A binder to this site on the SpoIIAA-like protein from Thermoflexibacter ruber faces a mixed surface. A largely nonpolar helix lies among charged and polar side chains, so the binder must cover the greasy parts without burying polar groups that lack a partner. All structures and changes in binding described here come from computation, not experiment.

Target sequence: MPIDFYLAEKIVLLPYMELLFENVAKTASIFFYPEADMGRLKLAGKIDTDDFKTAYDKLLEYAVEKKLHKGILDLTDLQYSPPLARAWLATNFAKRALKFLDKSPIIGIVKSQNAFQRLAASAVISSLGMLGSKIKIEFFETLAEAENWLKNQ

Starting binder sequence: MKKKKKQEKLMKEMLKIMEKLFKRLLGVDDDEEIRKDLKKLKKSKDPLDFFLVFLKYADRIEEAAGDNIEEYKEDFDKLEKLFEKAGKNN

Computed backbone of the complex, before any changes:
Amino acid sequence: MPIDFYLAEKIVLLPYMELLFENVAKTASIFFYPEADMGRLKLAGKIDTDDFKTAYDKLLEYAVEKKLHKGILDLTDLQYSPPLARAWLATNFAKRALKFLDKSPIIGIVKSQNAFQRLAASAVISSLGMLGSKIKIEFFETLAEAENWLKNQ
Amino acid sequence: MKKKKKQEKLMKEMLKIMEKLFKRLLGVDDDEEIRKDLKKLKKSKDPLDFFLVFLKYADRIEEAAGDNIEEYKEDFDKLEKLFEKAGKNN
């Protein structure tokens, strides 16, 4: 009996979301959570620079169109991202996001299972904070934790 | 103020790990640019220099570690925590 109630509650609590974009290599996907009014960018595998830039540009386009200020950067399955792409993210993309979004972004980051990718992400994010970014950022071990945190923001 | 002394301690710990990684994986003795960048970090009062120098060499570190990347997991985990702390103090 208790396990049956737990499983039923867990199934009902799964968030509804829509796939908006997935690149051909399946290294980047963008989801929209209409009930929570938030987006999620998932990076996976070994993403190249052009696919990385395209995915983030698509994310910004959807965020502007849907007036989103809450998002998840899901790095759970990310194994590699190029240094030039990371540098572009911290400079070009960050400037455009702050210019074109109506509200300062609130971002939950789901850590990669890859230790080096976690370290690389921390360097990018810490650089953004020191360059005067007003982005509210928190790190999480799991997607569910990030989803729950953002719903309460 | 104690905030400045705490930041200096974090930067010394970051430098220790970055020097280890650079010496083991990048060939510091054979590359003047790497030596210049490490010298910059030894004199730095700004944690941003550490993040940017790491990002500059990150791809080379990952490639050089290759199949042995798990041997450096503890160093990566420690440096990640230090970067997070240094970034949040600003």

The binder is a 90-residue miniprotein that meets the target mainly through its third and fourth helices. Every substitution is in the binder.

## Variant 1: E62I

E62I scores below the starting design and is dropped. In helix 3, E62 lies against target Y80 and F116 and forms a hydrogen bond with Q117. Isoleucine keeps only the F116 contact. The position appears to need the reach and polar tip of glutamate more than extra hydrophobicity.

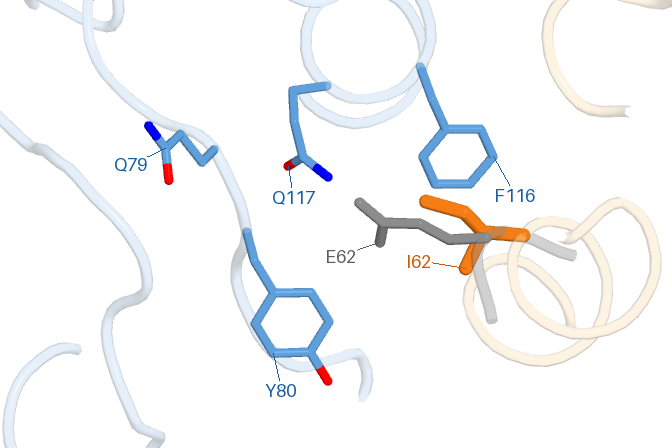
E62I near target Y80, F116 and Q117, with the old side chain in gray, the new one in orange and target residues in blue. Only one of the repeated predictions is pictured each time, with dashes for its possible hydrogen bonds; the text counts only contacts that most of the models share.

## Variant 2: G87M

With G87M, the binder scores above the start, and this becomes the best design so far. Glycine, near the end of helix 4, only grazes target S126, whereas methionine rests against S126 and G129. A flexible nonpolar chain probably fills the space over these small residues. Elsewhere, binder D59 gains a salt bridge to target R86, and binder F83 loses a backbone hydrogen bond to S126.

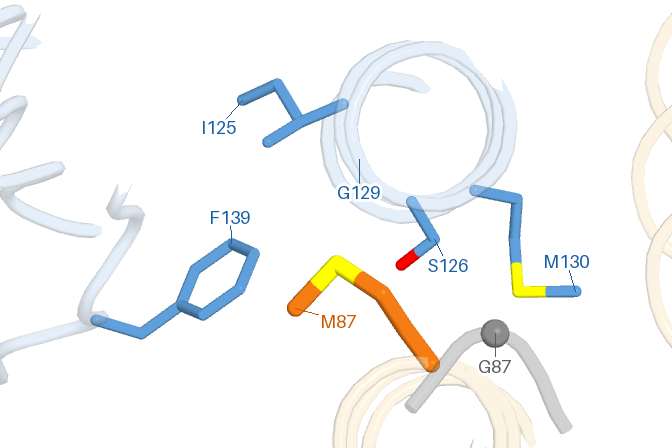
G87M beside target S126, G129 and M130.

## Variant 3: D77F

D77F scores level with the best design so far and is not kept. The helix 4 aspartate forms a salt bridge with target R118; phenylalanine instead leans on R118 and A115. Binder K73 also trades its closeness to the like-charged R118 for contact with A115. These gains may roughly offset the lost ion pair.

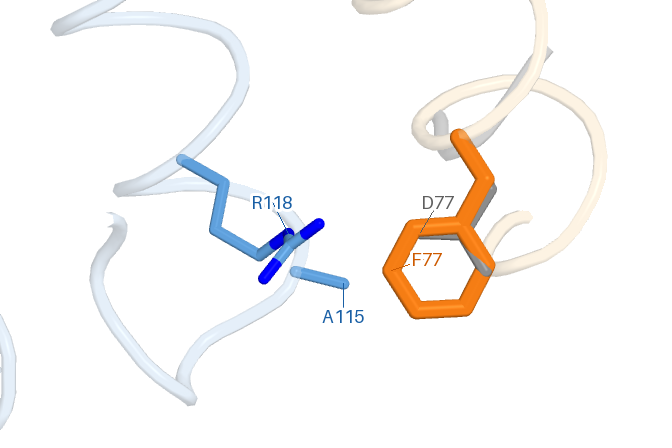
D77F with target A115 and R118.

## Variant 4: I61L, K73V, F83Y

Together, I61L, K73V and F83Y score far below the best design so far, and the variant cannot be placed reliably on the target. Beforehand, I61 in helix 3 touches target F116, while in helix 4 K73 sits near R118 and F83 covers L119 and A123. Tyrosine would bring a hydroxyl to that nonpolar patch, but any of the substitutions could be responsible.

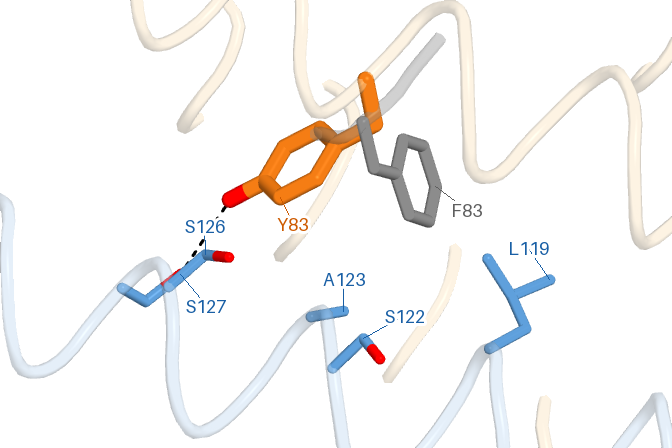
F83Y near target L119, A123 and S126.

## Variant 5: D46A, E80Y, K88Y

The combination of D46A, E80Y and K88Y also scores far below the best design so far. In helix 4, E80 gives up salt bridges to target K111 and R118, and K88 gives up one to E138. The tyrosines still touch those residues, adding contact with S122 and a hydrogen bond to the F139 backbone, respectively. Loop residue 46 loses its faint contact with target M130. The rings may compensate poorly for the lost charge pairs, though their effects cannot be separated.

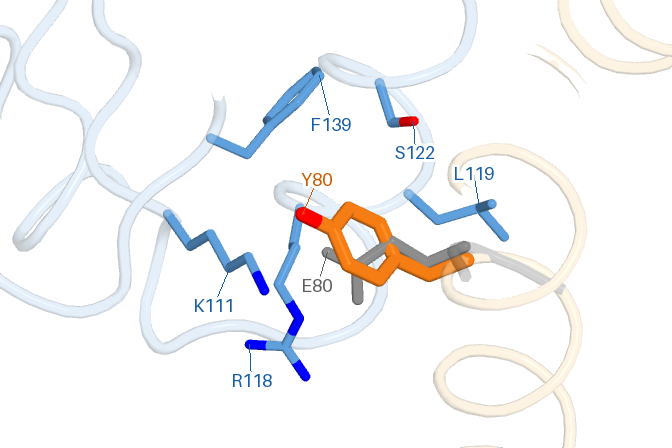
E80Y among target K111, R118, L119 and S122.

## Variant 6: F51M

F51M scores above the best design so far and is carried forward with G87M. Both side chains at this helix 3 position meet target S126, S127 and M130. Binder E80 gains contact with target S122, while binder L48 loses M130. The contacts do not explain the gain, although flexible methionine may fit this surface more comfortably than a rigid ring.

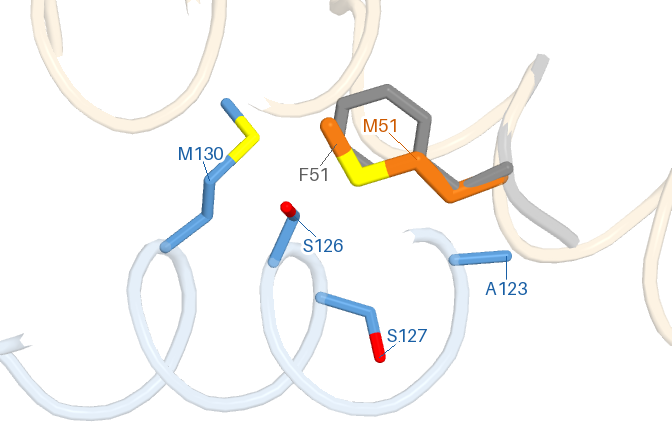
F51M against target S126, S127 and M130.

## Variant 7: A58L, F76Y, F83Y

A variant carrying A58L, F76Y and F83Y scores far below the best design so far, with no dependable binding arrangement. In helix 3, A58 only brushes target R86 and F116. In helix 4, F76 covers target F116 and L119, and F83 covers L119 and A123. Burying hydroxyls there could be costly, as could crowding by the leucine.

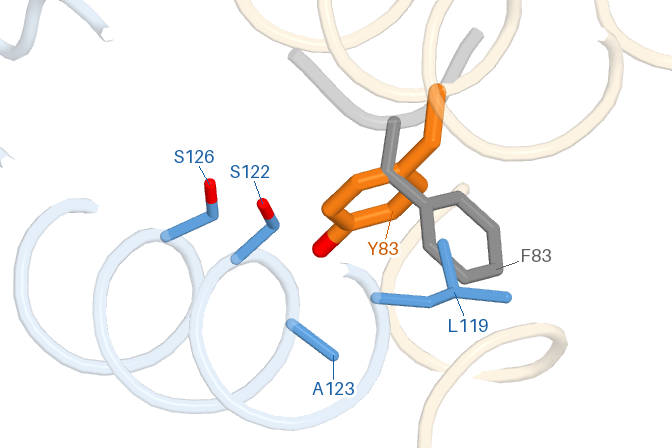
F83Y with target L119, S122 and A123.

## Variant 8: N68R, D77F, E80A

N68R, D77F and E80A together score above the best design so far, and all are kept. Position 68, in helix 4, has no stable target contact before or after. F77 again replaces a salt bridge with contacts to target A115 and R118. A80 loses the salt bridges to target K111 and R118 but still touches R118 and L119 and keeps a backbone hydrogen bond to S122. Binder K73 and F76 gain contact with A115.

A small residue at 80 may let the helices settle together. D77F was neutral alone in an earlier design, but neither of the other substitutions is isolated, so the credit belongs to the set.

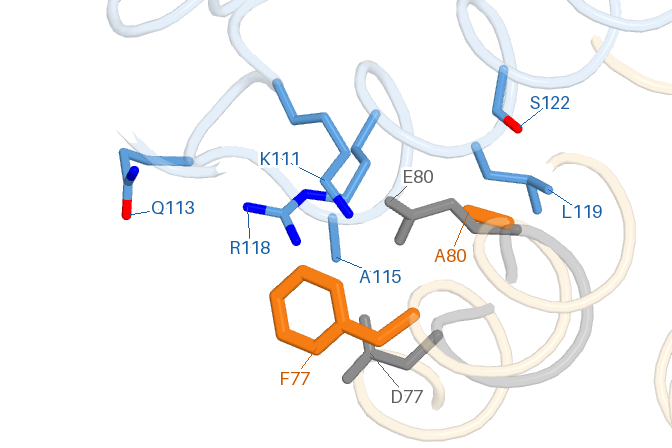
E80A and D77F near target K111, A115, R118 and L119.

## Variant 9: A58M, D59I, K88L

With A58M, D59I and K88L, the design scores far below the best so far. M58 reaches target R86, F116 and A120, and I59 touches P83 as the aspartate did. L88 stays beside target E138 but cannot form a salt bridge. Binder I61, E62 and K73 lose contacts with target F116, Y80 and A115, respectively, while helix 4 gains some with R118 and S126. A shifted fit or the lost ion pair could account for the drop.

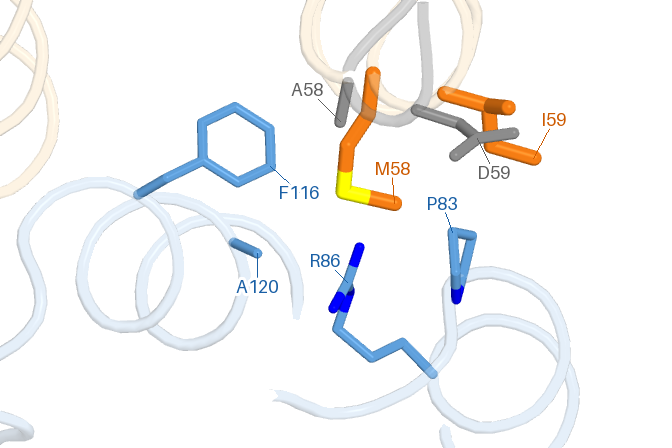
A58M and D59I by target P83, R86, F116 and A120.

## Variant 10: A80S

A80S scores about the same as the best design so far, so alanine stays. Serine keeps the contacts with target R118 and L119 and also hydrogen-bonds to S122. The position seems to accommodate a small polar group without profiting from it.

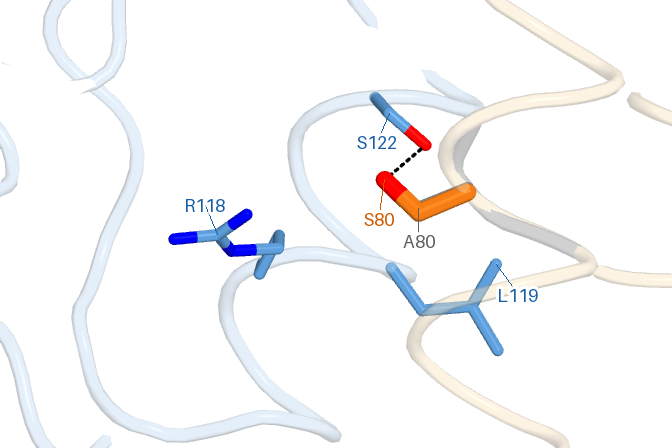
A80S next to target R118, L119 and S122.

## Variant 11: L79F

On its own, L79F scores far below the best design so far and leaves the binder's placement uncertain. L79, in helix 4, rests against target L119. Phenylalanine is also nonpolar, so the likely problem is shape: its broad ring may not fit at the interface or between the binder's own helices.

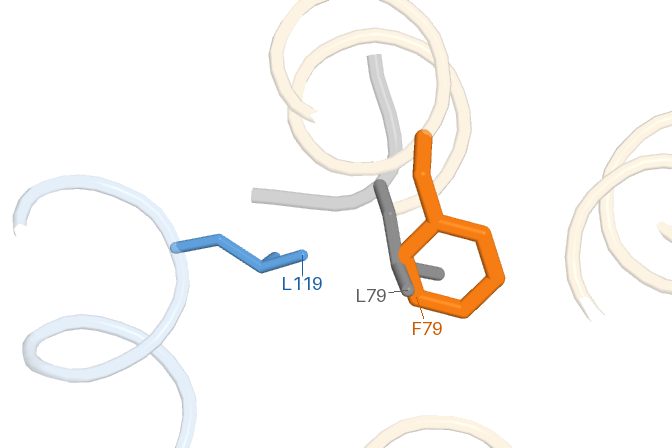
L79F beside target L119.

## Variant 12: A58D

A58D scores on a par with the best design so far and is not adopted. Where alanine makes only glancing contact with target R86 and F116, aspartate forms a salt bridge with R86. The cost of stripping water from the charges may cancel their attraction.

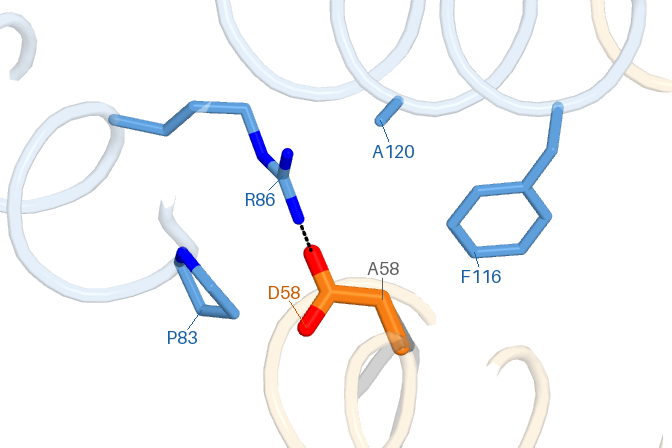
A58D near target R86 and F116.

## Variant 13: K73I

K73I scores far below the best design so far, and no trustworthy complex emerges. Lysine touches target A115, which might seem to invite a nonpolar replacement. Yet isoleucine, like the valine in variant 4, branches close to the backbone and lacks a charge. Either feature might disturb helix 4, but the contacts do not settle the cause.

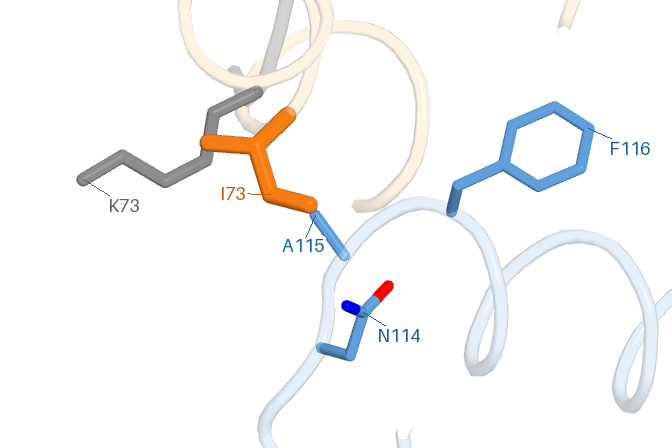
K73I, overlaid on the earlier design's pose, with target N114, A115 and F116.

## Variant 14: M51W, L52Y, F83Y

Combining M51W, L52Y and F83Y gives a variant that scores far below the best design so far and has no convincing position on the target. Beforehand, M51 meets target S126, S127 and M130, its helix 3 neighbor L52 skims S127, and F83 covers L119 and A123. Larger aromatic groups may crowd the target helix. Every variant containing F83Y loses its predicted placement, which makes that substitution suspect, although it is never tested alone.

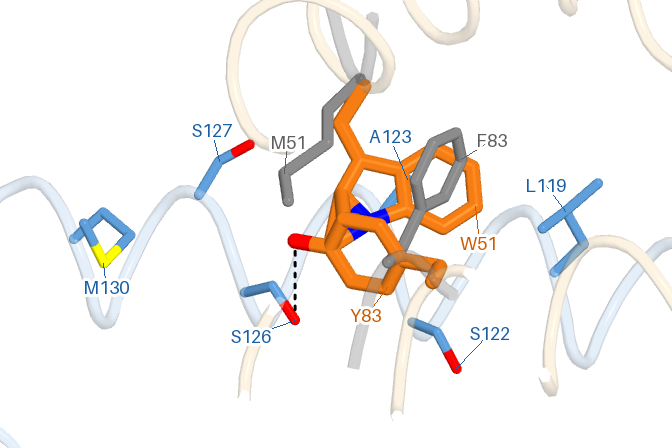
M51W and F83Y along target L119, A123, S126 and M130.

## Variant 15: I69W, A80T, A86K

I69W, A80T and A86K, all in helix 4, jointly score far below the best design so far. Position 69 switches from target F116 to A115, and binder K73 loses its own A115 contact. T80 keeps alanine's contacts and adds one with target S122, while position 86 loses its marginal touch on M130. Weaker coverage of F116 is one plausible cause among several.

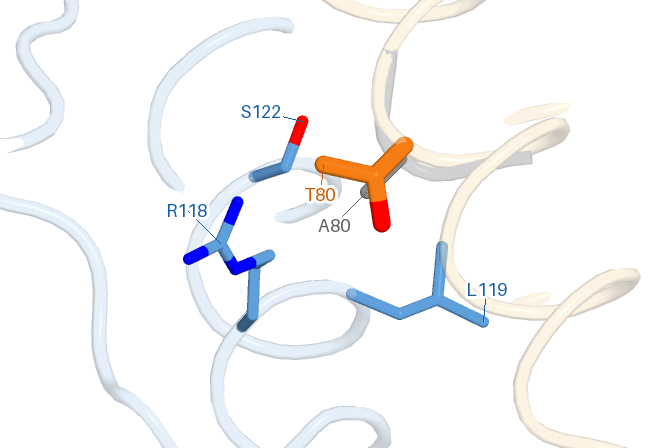
A80T with target R118, L119 and S122.

## Variant 16: F76W

The single substitution F76W scores far below the best design so far. Tryptophan meets the same target residues as phenylalanine, A115, F116 and L119, but contacts along helix 3 change. Binder P47 loses target M130, binder L48 exchanges S127 and L131 for S126, and binder M51 gains L119 and A123. The larger ring seems to push the binder into a poorer alignment.

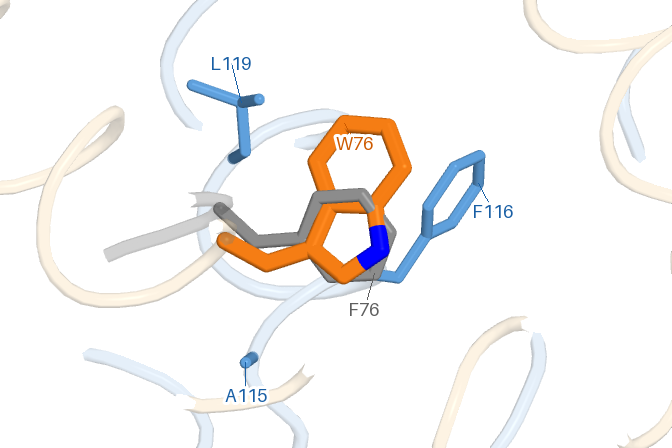
F76W against target A115, F116 and L119.

## Variant 17: F77R

F77R scores even with the best design so far, and phenylalanine remains. Arginine loses contact with target A115 and lies against the like-charged R118, while binder E84 gains a hydrogen bond to target S122. Since aspartate and phenylalanine also scored alike, position 77 appears tolerant of very different chemistries.

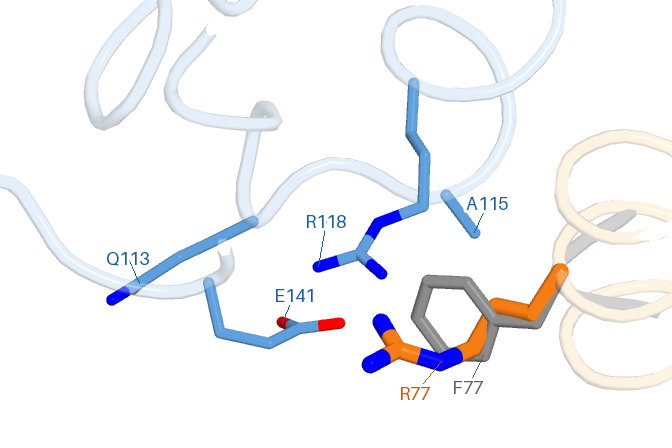
F77R near target A115 and R118.

## The final design

The best design overall is variant 8, which carries F51M, N68R, D77F, E80A and G87M. It scores far above the start, and its interface is predicted with confidence.

Final binder sequence: MKKKKKQEKLMKEMLKIMEKLFKRLLGVDDDEEIRKDLKKLKKSKDPLDFMLVFLKYADRIEEAAGDRIEEYKEDFFKLAKLFEKAMKNN

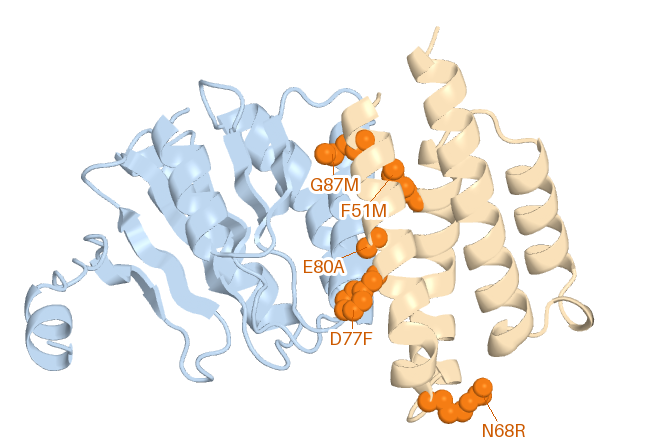
The final complex, with the target in pale blue, the binder in pale orange and side chains that differ from the start as orange spheres.

## What this target wants

The predictions favor a closely fitted nonpolar face over target F116, L119 and A123, supplied by binder F54, L55, I61, I69, F76, L79 and F83. Toward target S126, G129 and M130, they favor flexible methionines at binder positions 51 and 87. Alanine or serine suits position 80, while 77 is permissive.

Around this core, the modelled complex keeps polar links from binder E62 to target Q117, E84 to K111 and K88 to E138, though only E62 is tested alone. The predictions argue against larger rings at 76 and 79 and against isoleucine at 62 or 73, and less firmly against tyrosine at 83. They favor filling open space while preserving the shapes that already fit.